# A minibinder against a bacterial VOC family protein

Target, a bacterial VOC family protein: MLDIEKVDHVGIRVRDKAVSIAFYERLGFRTLSDSGFEQGHPVILQHPSGVVLNLLGPSDAGGERNILMDVAEKHPGITHVSFKVASIEAAKQVLAEHGIELSGQFSYKDLRAVFIRDPDRNVIELDAYAGEEPETRTGSDGGGGYDAHP

Starting binder: QVESDWPMDVFMDIMLASVAAYAIREARRASGGGATDEELREAIERDQREFRREMEEMMRRFQ

Computed backbone of the complex, before any changes:
């Protein structure tokens, strides 16, 4: 058995370093390292949650369509990454404030999911669970029954 | 509510993956983190069948 402990990072091929850094900064990432993108050194981004992304360049093509997710033919590959967030409504508010449109959304029971595209049309999913929204200190719906509507 | 820029069969694949993650999480919560592999499998398959049925019904109503 491999002693896998966690997902350490995700690598994402991108065309334009500055455009992609700006995009992921709107999601809360910061640059830890940027030492030679054009020479194949990934830009290393980290979110305060500890999530790490590597932006890989240069790219020979892309940005106009994602070869996995923008075509009807289903090709093998990693299709997307999903980030768990605390509140889907708060996430949608942040996305709207930064002018990031949804490429998709759905719900099922307490699951709330939205999908966005980065500048090269890589797919990012955000998931939250309506029953987990911070019902702060009181725990039950002592007054929170009216605040806990999904 | 389902909205996307993808063909529905492509989006269905992704949505079923998210539904499976939901089912795993709910089964673990219901068991205090001690769900067996069989309990996880049954939860996944039940929620995916339910979701697929709901989606097929929705698509028929909007044809």
């Amino acid at each position: 058995m491999l002693d896998i402990e966690k997902v350490d990072h995700v690598g994402i091929r991108v065309r334009d370093k500055a455009v992609s850094i700006a995009f992921y900064e709107r999601l809360g990432f910061r640059t830890l390292s940027d030492s030679g993108f054009e020479q194949g050194h990934p830009v290393i981004l980290q979110h305060p949650s500890g999530v790490v992304l590597n932006l890989l360049g240069p790219s020979d093509a892309g940005g106009e369509r994602n070869i996995l997710m923008d075509v009807a033919e289903k090709h093998p590959g990693i299709t997307h990454v999903s980030f768990k967030v605390a509140s889907i409504e708060a996430a949608k508010q942040v996305l709207a404030e930064h002018g990031i449109e949804l490429s998709g959304q759905f719900s099922y029971k307490d699951l709330r999911a939205v999908f966005i595209r980065d500048p090269d049309r890589n797919v990012i999913e955000l998931d939250a669970y309506a029953g987990e929204e911070p019902e702060t200190r009181t725990g039950s719906d002592g007054g929170g029954g009216y605040d806990a509507h999904p | 509510q389902v909205e996307s820029d993808w063909p529905m069969d492509v989006f269905m694949d992704i949505m079923l993956a998210s539904v499976a993650a939901y089912a795993i999480r709910e089964a673990r919560r219901a068991s205090g983190g001690g769900a067996t592999d069989e309990e996880l499998r049954e939860a996944i398959e039940r929620d995916q069948r339910e979701f697929r049925r709901e989606m097929e019904e929705m698509m028929r109503r909007f044809q």

The site combined a strand surface bearing Phe106, Tyr108 and Phe115 with loops around Met69 and Lys109. The 63-residue binder met it with an N-terminal loop and two helices. Its loop paired with the target backbone at Ser103 and Gln105, its first helix reached from Lys74 to Glu132, and its second helix gathered around Tyr108. Throughout, residues numbered above 63 belong to the target, and the rest to the binder.

All structures, and every gain, loss or unchanged result, were estimated by computation rather than measured.

## Step 1

The substitutions V2M, F11L, I14V and F51K were disfavored by the calculation relative to the starting design. In the first helix, Leu11 lost the target's Phe115 and Val14 no longer reached Met69. Met2 only grazed Phe106, while Lys51 brought a charge against Phe106 and Tyr108. Thinner hydrophobic packing probably outweighed Lys51's new hydrogen bond to the Ser107 backbone.

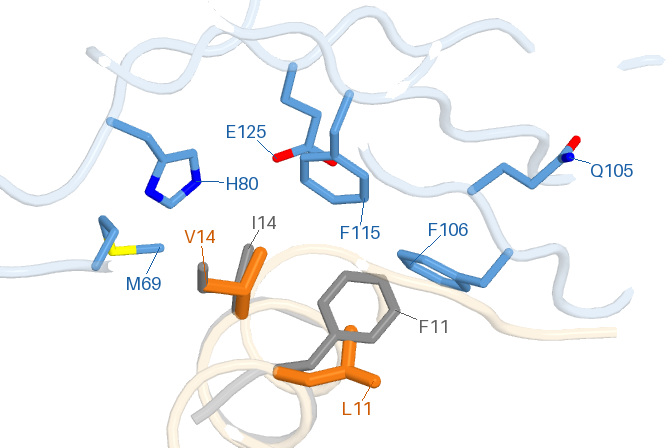
I14V and F11L near Met69, His80 and Phe115, with old side chains gray, new ones orange and target residues blue. Here and below, any dashes link polar atoms that lie close in one sampled model; a bond that most other predictions lack is treated as absent in the text.

## Step 2

W6L, A21K, Y22E and E50L left the prediction about level, and the starting design remained the running best. Leu6 kept only Met69 of the tryptophan's partners, and Leu50 gave up Tyr108 and Lys109. Glu22 hydrogen-bonded to the backbone of the target's Asp110 but lay near its negative charge. New contacts, including a salt bridge from binder Arg25 to Asp110, may have offset the losses.

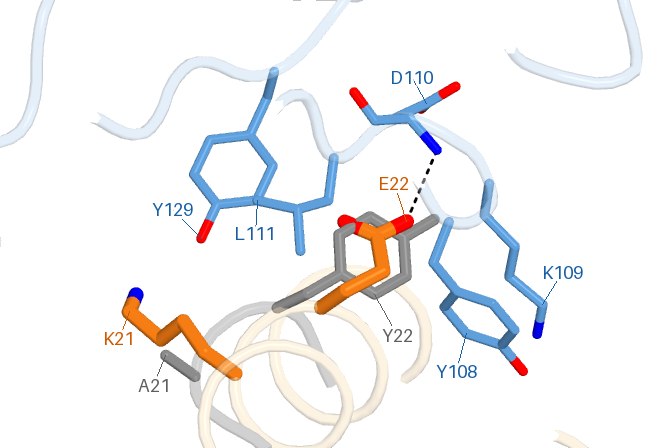
Y22E and A21K with the target's Tyr108 to Leu111 and Tyr129.

## Step 3

With E3L, Y22R, R25E and F51Y, the design was predicted to bind more weakly. The charge reversal at binder position 25 replaced a salt bridge to the target's Glu132 with a meeting of two acids, a plausible cost even though Arg22 paired with Asp110. Leu3 retained only the backbone hydrogen bond to Gln105, and Tyr51 packed much as phenylalanine had.

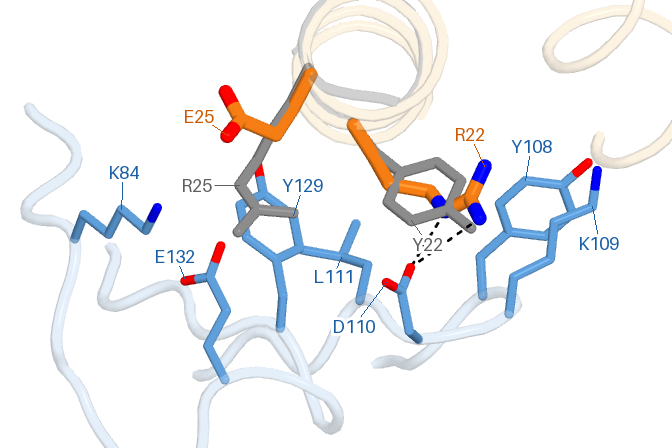
Y22R and R25E with target residues including Lys109, Asp110, Tyr129 and Glu132.

## Step 4

D13G, Y22K, R25K and F51I were computed to be strongly unfavorable. The binder could not be placed reliably, so no new contacts were available to explain the result. Glycine removed the carboxylate that had paired with the target's Lys74 and may have loosened the first helix, while isoleucine removed a ring that had rested against Phe106 and Tyr108.

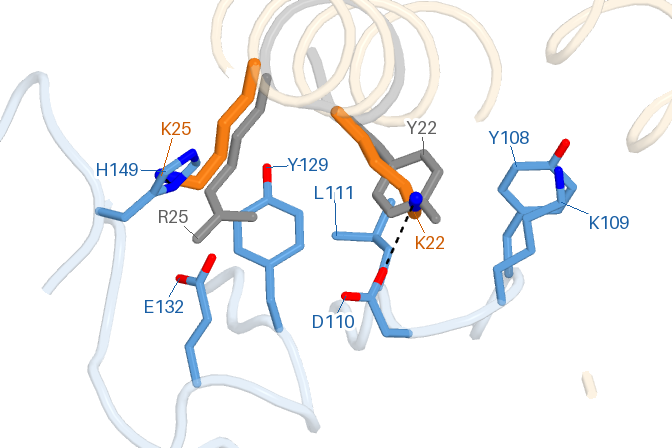
Y22K and R25K with target residues including Asp110, Tyr129 and Glu132.

## Step 5

The set S4P, D5E, Y22E and E50D was disfavored by the calculation. The binder's loop slipped along the target strand: Gln1 took over backbone pairing with Gln105, and Glu3 replaced residue 5 opposite Ser103. Proline, which restricts the backbone and lacks an amide hydrogen, may have prompted the slip. The shorter Asp50 also lost the salt bridge to Lys109, and Glu22 again approached the like-charged Asp110.

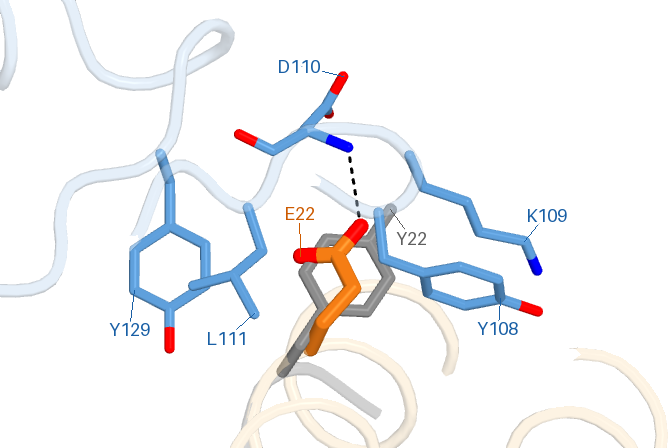
Y22E with the target's Tyr108 to Leu111 and Tyr129.

## Step 6

S4P, F11I and S18H gave a design predicted to bind much more weakly. No dependable binding arrangement emerged, leaving the cause uncertain. Binder Ser18 had fitted against Phe106 while hydrogen-bonding to Glu125, and histidine may have been too bulky there. The ring that Phe11 had presented to the target's Phe115 was also gone.

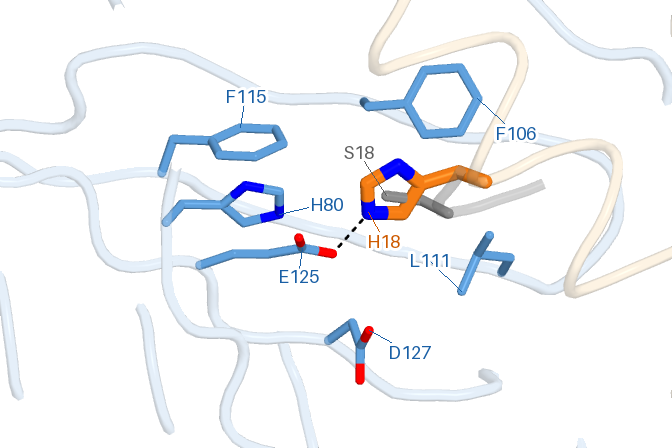
S18H with target residues including His80, Phe106, Glu125 and Asp127.

## Step 7

V2T, S4N and D47W were computed to be unfavorable. From the second helix, Asp47 had hydrogen-bonded to the target's Tyr108 and formed a salt bridge with Lys109. Tryptophan merely leaned on Lys109, and binder Glu50 lost its own bridge to that lysine. With the more polar Thr2 also leaving Phe106, either region could have contributed.

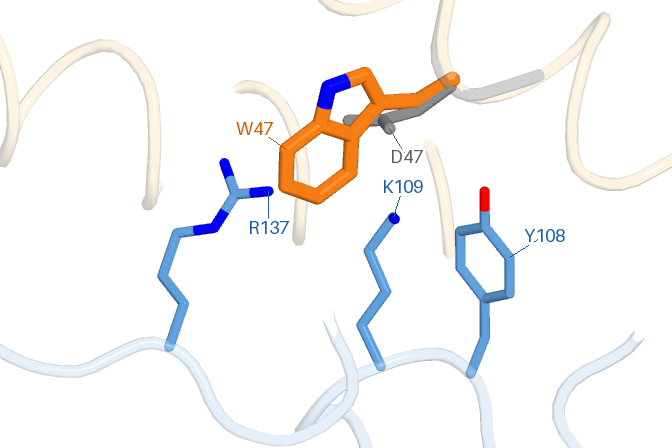
D47W with the target's Tyr108, Lys109 and Arg137, the old binder overlaid on the new pose.

## Step 8

I14V, Y22R and E50D were roughly neutral in the calculation and were not carried forward. Val14 lost Met69 and Asp50 lost Lys109, but Arg22 formed a salt bridge with Asp110, and binder Trp6 gained hydrogen bonding to Ser103. Each substitution had already appeared in a disfavored set, suggesting that those results depended on the accompanying changes.

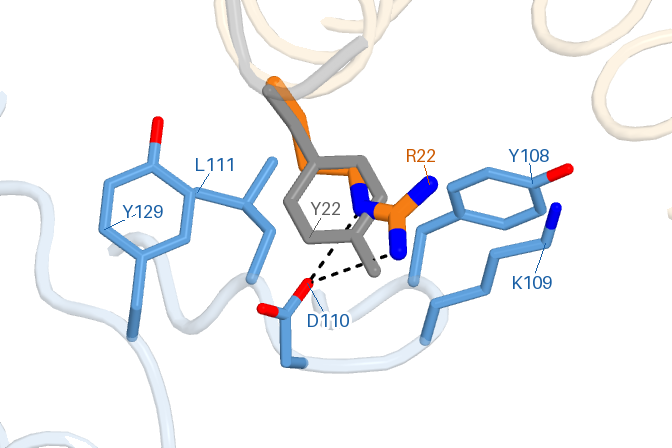
Y22R with the target's Tyr108 to Leu111 and Tyr129.

## Step 9

V10R, S18K and Y22W were strongly disfavored by the calculation. The contacts did not readily explain this: Arg10 hydrogen-bonded to the target's loop backbone, Lys18 formed salt bridges with Glu125 and Asp127, and Trp22 bonded to Asp110. Possible costs included stripping water from Lys18, placing Arg10 near the positive Lys74, and losing binder Trp6's hydrogen bond to Met69.

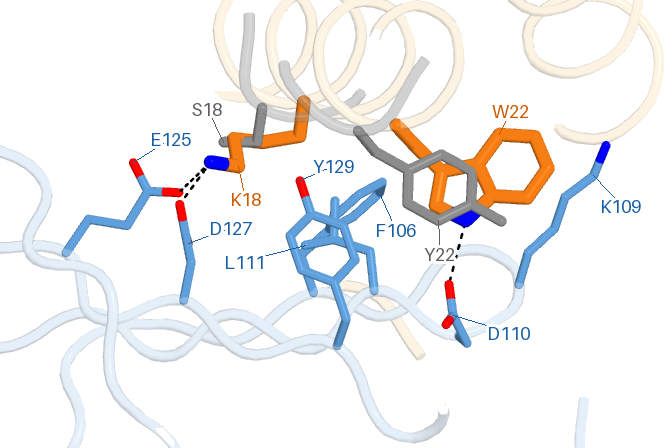
Y22W and S18K with target residues including Phe106, Asp110, Glu125 and Asp127.

## Step 10

With E3S, W6M and V10Q, the design was predicted to bind more tightly and became the running best. Val10 had only skimmed the target loop, whereas Gln10 hydrogen-bonded to the backbone of Leu68, Val71 and Glu73 and lay against Met69. Its amide could engage this loop without the charge arginine had brought near Lys74. Met6 retained Met69 and Val123, binder Pro7 settled against Asp70 and Val71, and Ser3 preserved the pairing with Gln105. Glutamine offered a plausible explanation, although its effect was not isolated.

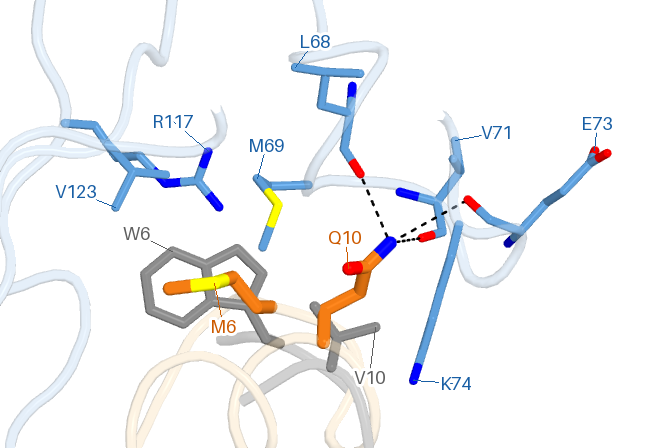
W6M and V10Q with target residues including Leu68, Met69, Val71, Glu73 and Val123.

## Step 11

Added to the new running best, S3E, Q10N, R29K and F62M made little computed difference and were not retained. The shorter Asn10 still reached the target backbone, now at Met69 and Val71, consistent with a neutral amide suiting this position. Lys29 gained a salt bridge to Glu132, perhaps offset by like-charge encounters nearby. Glu3 kept the backbone pairing, and Met62 made no lasting contact.

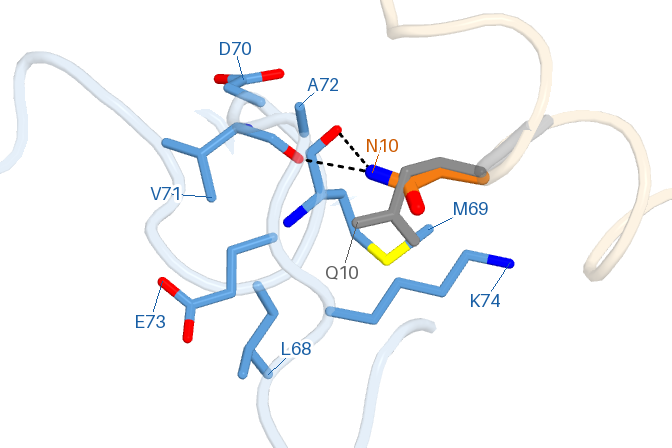
Q10N with the target loop from Leu68 to Lys74.

## Step 12

D9Y, Q10P, A21Y and E54D were computed to be highly unfavorable. Pro10 gave up the hydrogen bonds to the target loop and may have distorted the first helix, while the shorter Asp54 fell away from Tyr108. The binder shifted on the site, and its loop lost backbone pairing with Ser103 and Gln105.

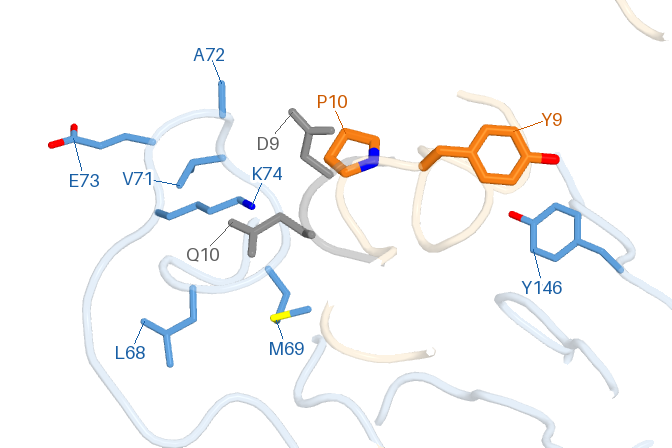
Q10P and D9Y with target residues including Leu68, Met69, Val71 and Lys74.

## Step 13

The variant carrying S4Y, M15L and D47N was predicted to bind more weakly. Asn47 preserved the hydrogen bonding to Tyr108 but, being neutral, lost the salt bridge to Lys109, which suggested that charge mattered here. Binder Val2 also left Phe106, however, and Leu15's added contact with Phe115 evidently did not compensate.

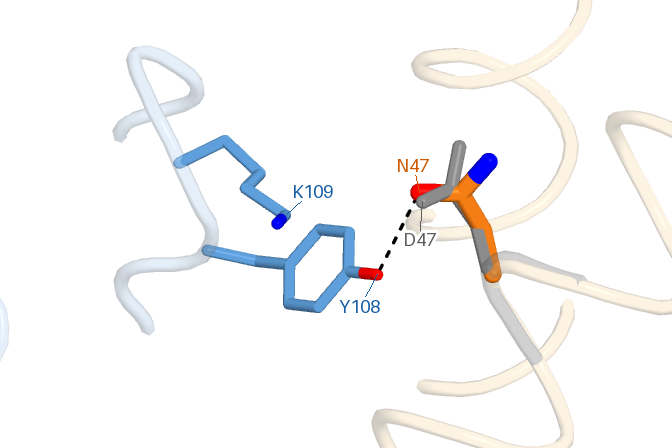
D47N with the target's Tyr108 and Lys109.

## Step 14

F11S, R25Q and D47P were heavily disfavored by the calculation. The small, polar Ser11 no longer covered the target's Phe115. Gln25 stayed against Tyr129 but lost the salt bridge to Glu132, and Pro47 touched Tyr108 without any of aspartate's polar bonds. Proline may also have strained the second helix, and these costs could not be separated.

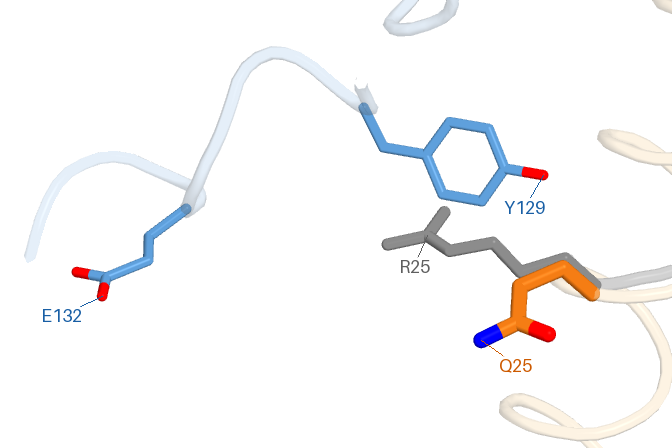
R25Q with the target's Tyr129 and Glu132.

## Step 15

After V2N, P7F and E54D, the design was predicted to bind far more weakly. Asn2 lost Phe106, Asp54 lost Tyr108, and Phe7 abandoned the Asp70 to Ala72 stretch where the compact proline had rested. As in step 12, the binder moved and its backbone pairing came apart. Both sets contained E54D, which made it a suspect without establishing its role.

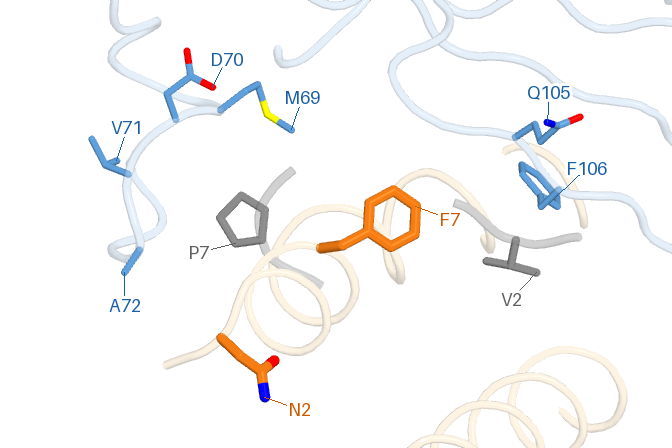
P7F and V2N with the target's Met69 to Ala72, Gln105 and Phe106.

## Step 16

Q1N, S3Q and V19A were computed to be strongly unfavorable. The substituted residues kept their partners, so their contacts did little to explain so large a drop. Elsewhere, binder Val2 left Phe106 and Asp47 lost a hydrogen bond to Tyr108. The smaller Ala19 may have supported that target ring less well than valine had.

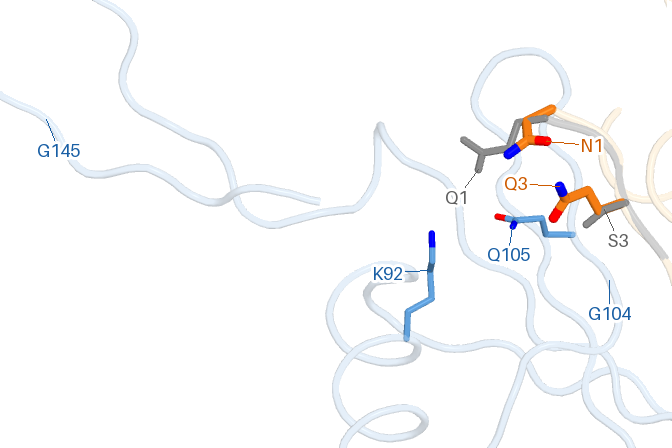
S3Q and Q1N with target residues including Gly104 and Gln105.

## Step 17

I14L, A21I, Y22F and R49A were favored by the calculation and entered the running best. Leu14 retained Met69, His80 and Phe115, while Phe22 kept all of tyrosine's packing partners without its hydroxyl. Ile21 only brushed Tyr129, Ala49 made no lasting contact, and binder Met6 gained Phe115. These modest changes left the gain largely unexplained, though a closer hydrophobic fit or steadier helices may have contributed.

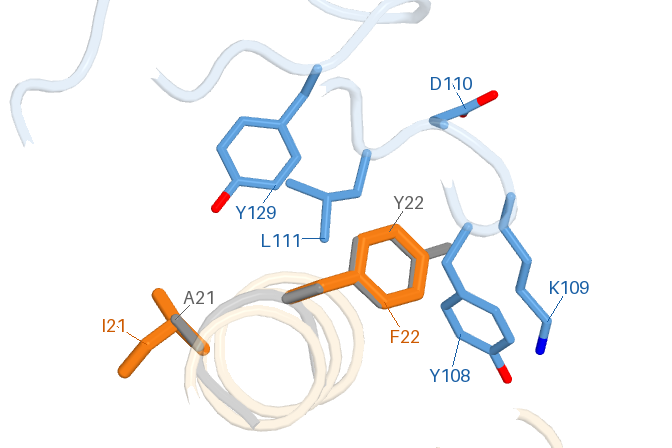
Y22F and A21I with the target's Tyr108 to Leu111 and Tyr129.

## The final design and what the predictions favored

The best design overall combined E3S, W6M and V10Q with I14L, A21I, Y22F and R49A. The calculation strongly favored it over the start, and its interface was modelled with confidence.

Final binder: QVSSDMPMDQFMDLMLASVAIFAIREARRASGGGATDEELREAIERDQAEFRREMEEMMRRFQ

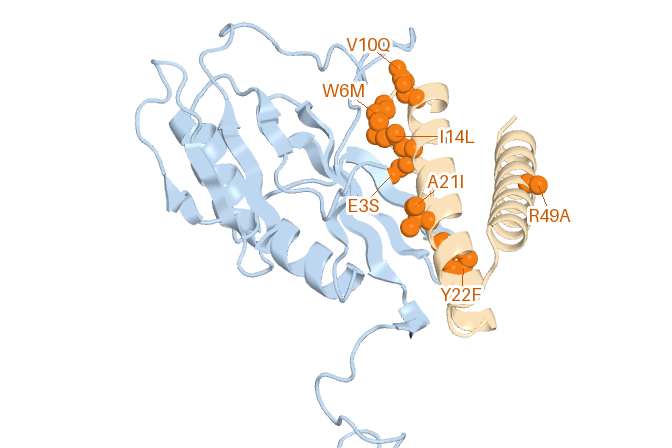
The final complex, with the target pale blue, the binder pale orange and side chains that differ from the start as orange spheres.

Because substitutions always came in groups, preferences at single positions remained inferences. The predictions favored hydrophobic cover for the target's aromatic surface: Met6, Phe11 and Leu14 around Phe115; Val2, Met15 and Phe51 on Phe106; and Val19, Phe22 and Phe51 on Tyr108. Every set that replaced binder Phe11 or Phe51 was disfavored, whereas positions 6, 22 and 50 accepted more variety.

Around this core, they favored well-placed polar groups: a neutral amide at binder position 10 for the target's loop backbone, a small hydroxyl side chain at 18 for Glu125, arginine at 25 for Glu132, and aspartate at 47 for Tyr108 and Lys109. They argued against bulky residues at 18, removing the charge at 25 or 47, shortening the side chain at 19 or 54, and any change that pulled the binder's loop out of register with Ser103 and Gln105.